The starting design is a nanobody lying against a helical stretch of a ubiquitin-like domain-containing protein from Heterotrichida.

Target: MASRLISLDTQFIRVKTSRNETFFVTCRPRDTIRYIKSALKLMSGIPTEEMKLYLVNRLLEDDSTLYDQQVGDGCIVYLVSKKVTGEWENISLILASKDEASTFLKSTDSPGKTLV

Starting nanobody: DVQLVESGGGSVQAGGSLRLSCAASGKTSNILVMGWFRQAPGKEREGVAAGNRYRGTIYYADSVKGRFTVSLDNAENTVYLQMNSLKPEDTALYYCAARALVDTPSNELTKKRYWGQGTQVTVSS

All three CDRs gather around target E100 to L105, and CDR3 also reaches the loop bearing target N57 and R58. Numbering is sequential along each chain, not an antibody scheme, and every swap is in the binder. The structures, like every gain, loss or tie described here, are computed rather than measured.

## Mutant 1

The swaps are Y54→D, R55→W and N107→F. In CDR2, Y54 hydrogen-bonds to target N90 and rests on target S92 and L93, while R55 bonds to the target A96 backbone. N107, in CDR3, only grazes the target.

The mutant is inferior by the score, so the start remains the current lead. No reliable pose emerges, though lost CDR2 contacts are a plausible cause.

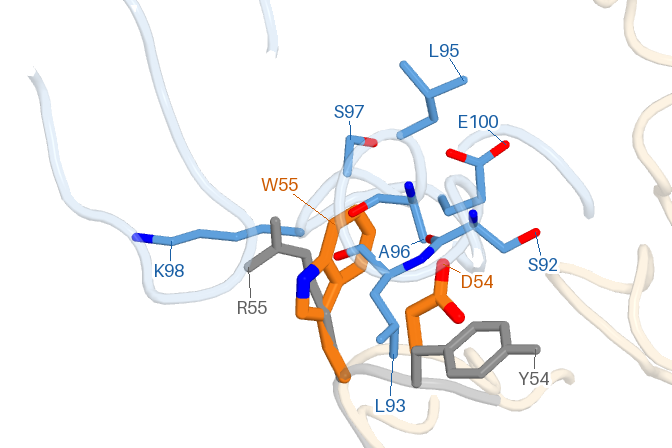
R55→W and Y54→D are overlaid on the starting pose near target L93 and A96, with old side chains gray, new ones orange and target residues blue. Here and below, any dashes link polar atoms that lie close in one sampled model; the text counts only contacts that most of the models share.

## Mutant 2

This combines Y59→G, R99→Q, R113→I and Y114→R. Y59 covers target A101, S102 and L105. R99 and R113 flank target F104 and form salt bridges with target E100 and D109, respectively. Y114 has no steady partner.

The calculation disfavors the set and cannot place it confidently. Removing both salt bridges probably contributes.

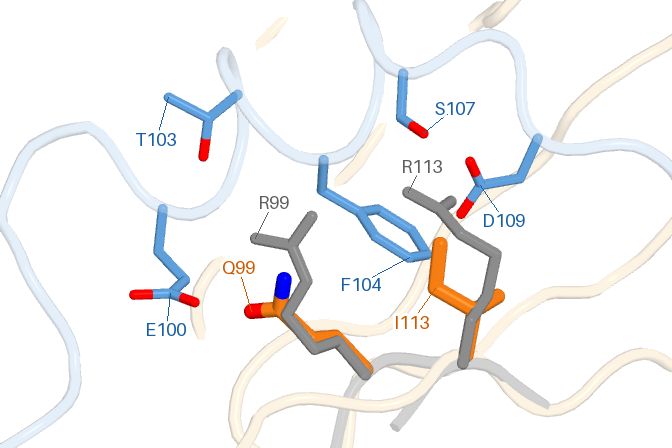
R113→I and R99→Q are overlaid on the starting pose beside target E100, F104 and D109.

## Mutant 3

Here Y59→K joins D103→E, T110→V and K111→R in CDR3. Y59 lies on the target helix, D103 has no steady contact, T110 brushes target N57, and K111 pairs with target E100.

The predicted effect is positive, and this becomes the current lead. R111 keeps the salt bridge and adds hydrogen bonds to the backbones of target L95 and L115. V110 meets target T114, K59 loses target L105, and E103 stays free. Arginine's ability to serve several acceptors may explain the gain, but no swap is isolated.

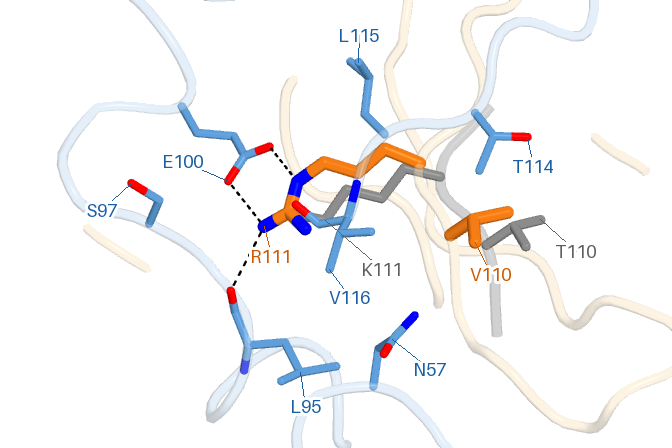
K111→R and T110→V appear with target L95, E100, T114 and L115.

## Mutant 4

L101→A, V110→F and R113→L all alter CDR3. L101 sits against target S92 and L95, V110 against target T114, and R113 bonds to the backbones of target F104 and S107.

The combination is predicted to be very harmful. There is no trustworthy pose, but alanine offers less packing surface, and leucine cannot replace arginine's hydrogen bonds.

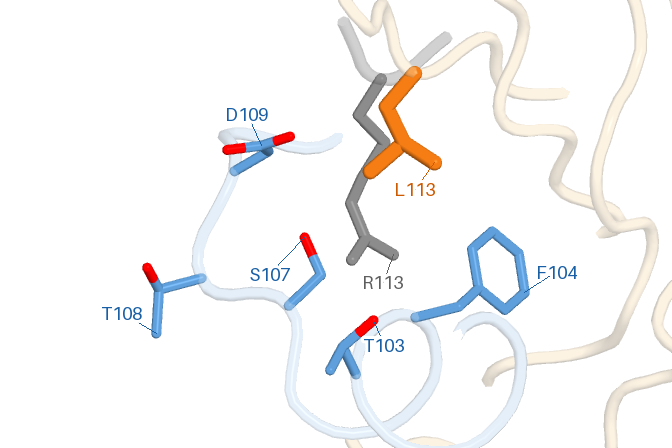
R113→L is shown with target F104, S107 and D109.

## Mutant 5

Each CDR takes a swap: L32→R, N52→H and L109→G. L32 touches target S92, A96 and E100, and N52 bonds to the target S97 backbone. L109 nestles against target Y54, I91 and L95, its backbone bonding to target N57.

This is far inferior by the score, with no dependable placement. Crowding or lost hydrophobic packing could be responsible, but the blame cannot be divided.

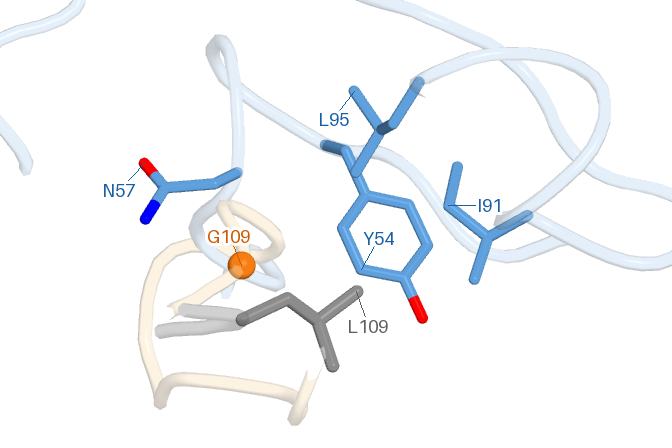
L109→G is overlaid on the earlier pose among target Y54, N57, I91 and L95.

## Mutant 6

Next come V33→T, R99→H, E108→P and R111→D. V33 contacts target E100, A101 and F104, E108 leans on target R58, and both arginines pair with target E100.

The calculation strongly disfavors the mutant and leaves its pose uncertain. Target E100 would lose its positive partners and face another carboxylate, a likely penalty.

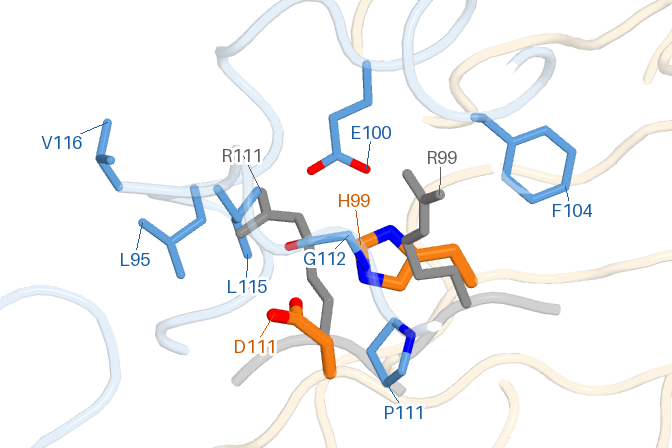
R111→D and R99→H are drawn with target L95, E100 and F104.

## Mutant 7

L32→I and N52→K change the leucine beside target S92, A96 and E100 and the asparagine bonded to target S97.

The predicted effect is negative. Both replacements keep those contacts, and K52 adds target A96, but binder Y54 and R55 lose hydrogen bonds to target N90 and L93. The new shapes may nudge CDR2 out of position.

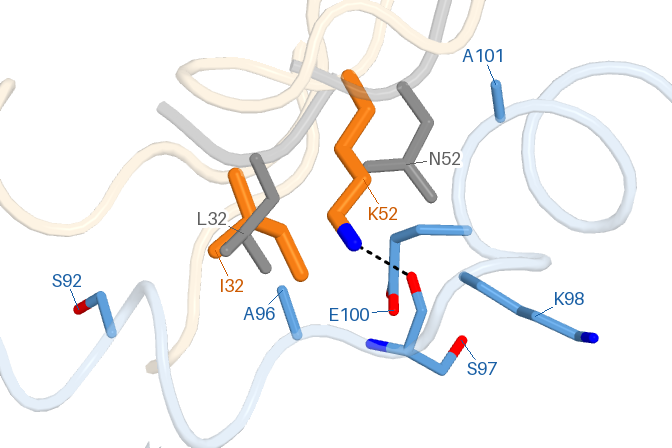
N52→K and L32→I appear beside target A96, S97 and E100.

## Mutant 8

This one carries G35→E, Y54→F, E108→D and L109→V. G35 skims target F104, Y54 bonds to target N90, E108 touches target R58, and L109 contacts target N57, I91 and L95.

It is predicted to be very harmful, and no clear pose results. I suspect the glutamate, which would bring bulk and charge near target F104.

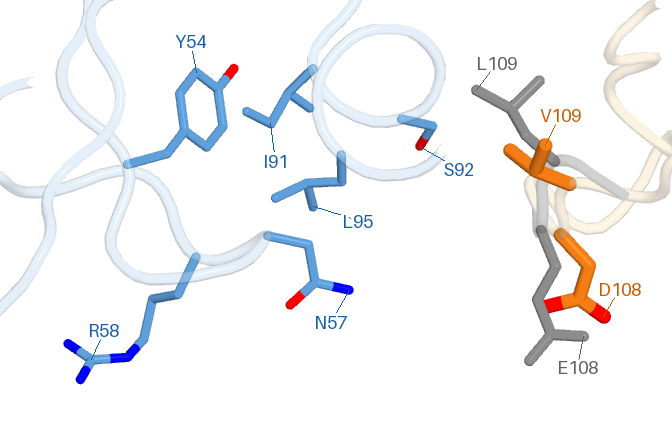
L109→V and E108→D are shown near target N57, R58 and I91.

## Mutant 9

The swaps are N30→T, A50→I, R99→Y and L101→S. N30 brushes target S92, A50 abuts target F104 and L105, R99 pairs with target E100, and L101 covers target S92 and L95.

By the score it is far inferior. Without a convincing pose, the missing charge at 99 and crowding at 50 remain guesses.

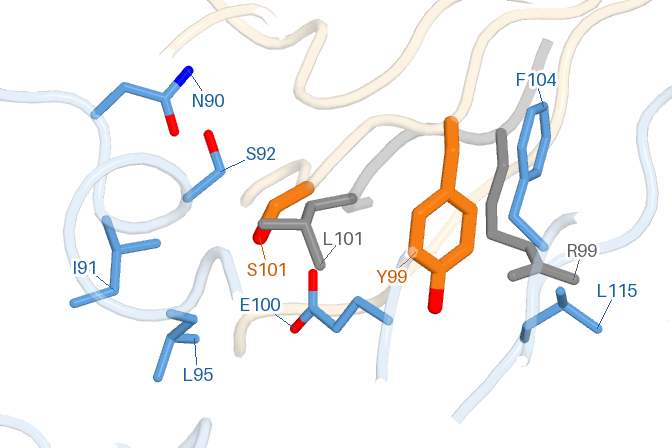
R99→Y and L101→S appear with target L95, E100 and F104.

## Mutant 10

A98→G, L101→M and E108→R fall in CDR3. A98 scarcely reaches target F104, L101 lies on target S92 and L95, and E108 on target R58.

The set is predicted to be harmless but no improvement, so mutant 3 stays the current lead. M101 loses target L95, and R108 puts like charge beside target R58. The contacts do not explain this tolerance.

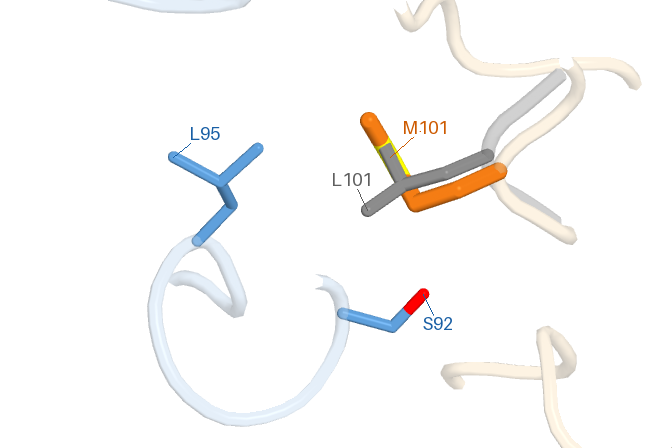
L101→M is drawn with target S92 and L95.

## Mutant 11

This combines N107→G, E108→D and R113→F. N107 hydrogen-bonds to target L59 and E61, E108 touches target R58, and R113 bonds to the backbones of target F104 and S107.

The calculation favors it, making it the current lead. F113 lies against target F104, S107 and D109. G107 gives up the asparagine's bonds, but D108 picks up the target L59 backbone. An aromatic ring may suit this patch better than the isoleucine or leucine tried earlier, though each came with other swaps.

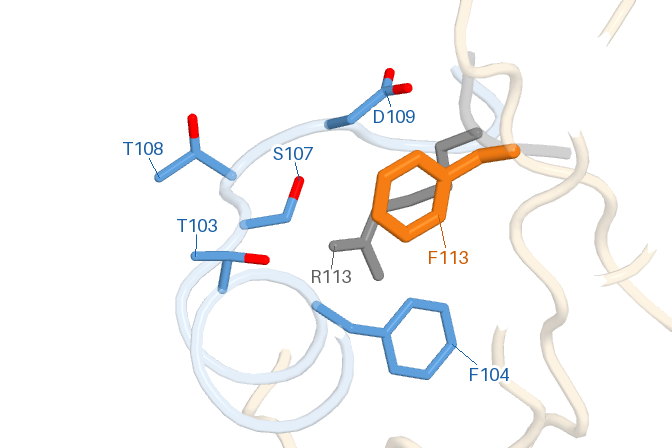
R113→F is shown beside target F104, S107 and D109.

## Mutant 12

Here we have Y54→F, D108→R and R111→K. Y54 bonds to target N90, D108 to target L59, and R111 to target L95 and E100.

The predicted effect is strongly negative. F54 keeps its packing and K111 its salt bridge, but the hydrogen bonds to target N90, L59 and L95 disappear. R108 bonds to target N57 while sitting near positive target R58. Since mutant 10 tolerates R108, accumulated losses seem likelier than repulsion alone.

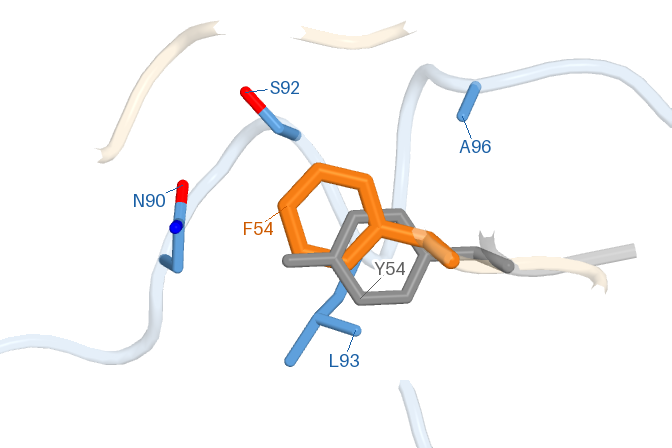
Y54→F appears with target N90, S92, L93 and A96.

## Mutant 13

V33→A accompanies three reversions, K59→Y, D108→E and F113→R. V33 and F113 contact target F104, K59 touches target A101 and S102, and D108 holds target R58 and L59.

The mutant is strongly disfavored by the calculation. Y59 regains target L105 and R113 bonds to target F104, but A33 loses target A101, and E108 releases target R58 and L59. Looser contact at both helix and loop may be the cost.

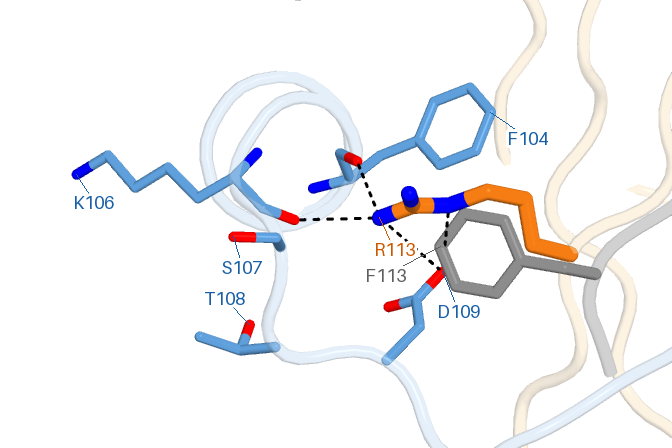
F113→R is drawn near target F104, S107 and D109.

## Mutant 14

L109→G and V110→T are neighbours in CDR3. L109 rests on target Y54 and I91 and bonds through its backbone to target N57. V110 now has no steady partner.

The pair is superior by the score and becomes the current lead. G109 merely grazes target V56 and T110 stays free, while binder N30 and L101 take up target N57. Glycine may let the loop resettle. It also appears in mutant 5, so the surrounding sequence probably matters.

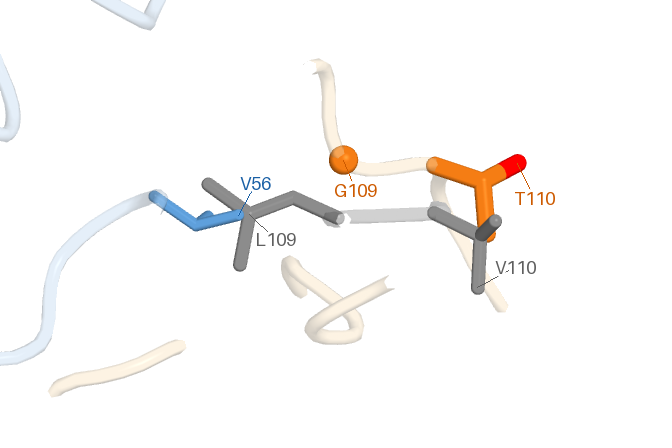
L109→G and V110→T appear near target V56, with the old binder overlaid on the new pose.

## Mutant 15

R99→F and R111→Y replace both arginines paired with target E100, which also contact target F104 and L95, respectively.

The swaps are predicted to be very harmful, and no reliable pose forms. Presumably neutral rings cannot satisfy the carboxylate.

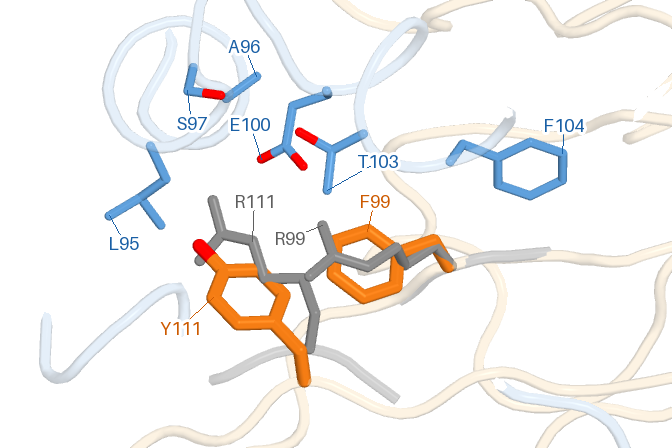
R111→Y and R99→F are overlaid on the earlier pose around target L95, E100 and F104.

## What the predictions favor

Mutant 14 is the best overall, far superior to the start by the score. It carries Y59→K, D103→E, N107→G, E108→D, L109→G, K111→R and R113→F.

Final nanobody: DVQLVESGGGSVQAGGSLRLSCAASGKTSNILVMGWFRQAPGKEREGVAAGNRYRGTIKYADSVKGRFTVSLDNAENTVYLQMNSLKPEDTALYYCAARALVETPSGDGTRKFYWGQGTQVTVSS

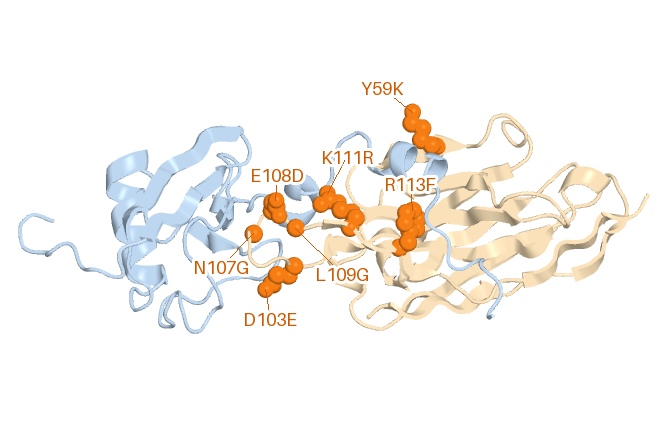
The final complex shows the target in pale blue and the binder in pale orange, with changed side chains as orange spheres.

The predictions favor arginines at binder 99 and 111 facing target E100, and a nonpolar cradle for target F104 made of binder V33, F37, A50, A97 and F113. They also favor keeping binder Y54 and R55 against target L93. The CDR3 stretch facing the target loop is more adaptable: with glycines at 107 and 109, binder L101 meets target V56, N57 and L95, binder E103 pairs with target R58, and binder S106 bonds backbone to backbone with target I76.

Because swaps always come in groups, these preferences are inferences. The predictions argue against removing either arginine at target E100, putting charge or extra bulk at binder 35 or 50, and stripping CDR2 of its hydrogen-bonding groups.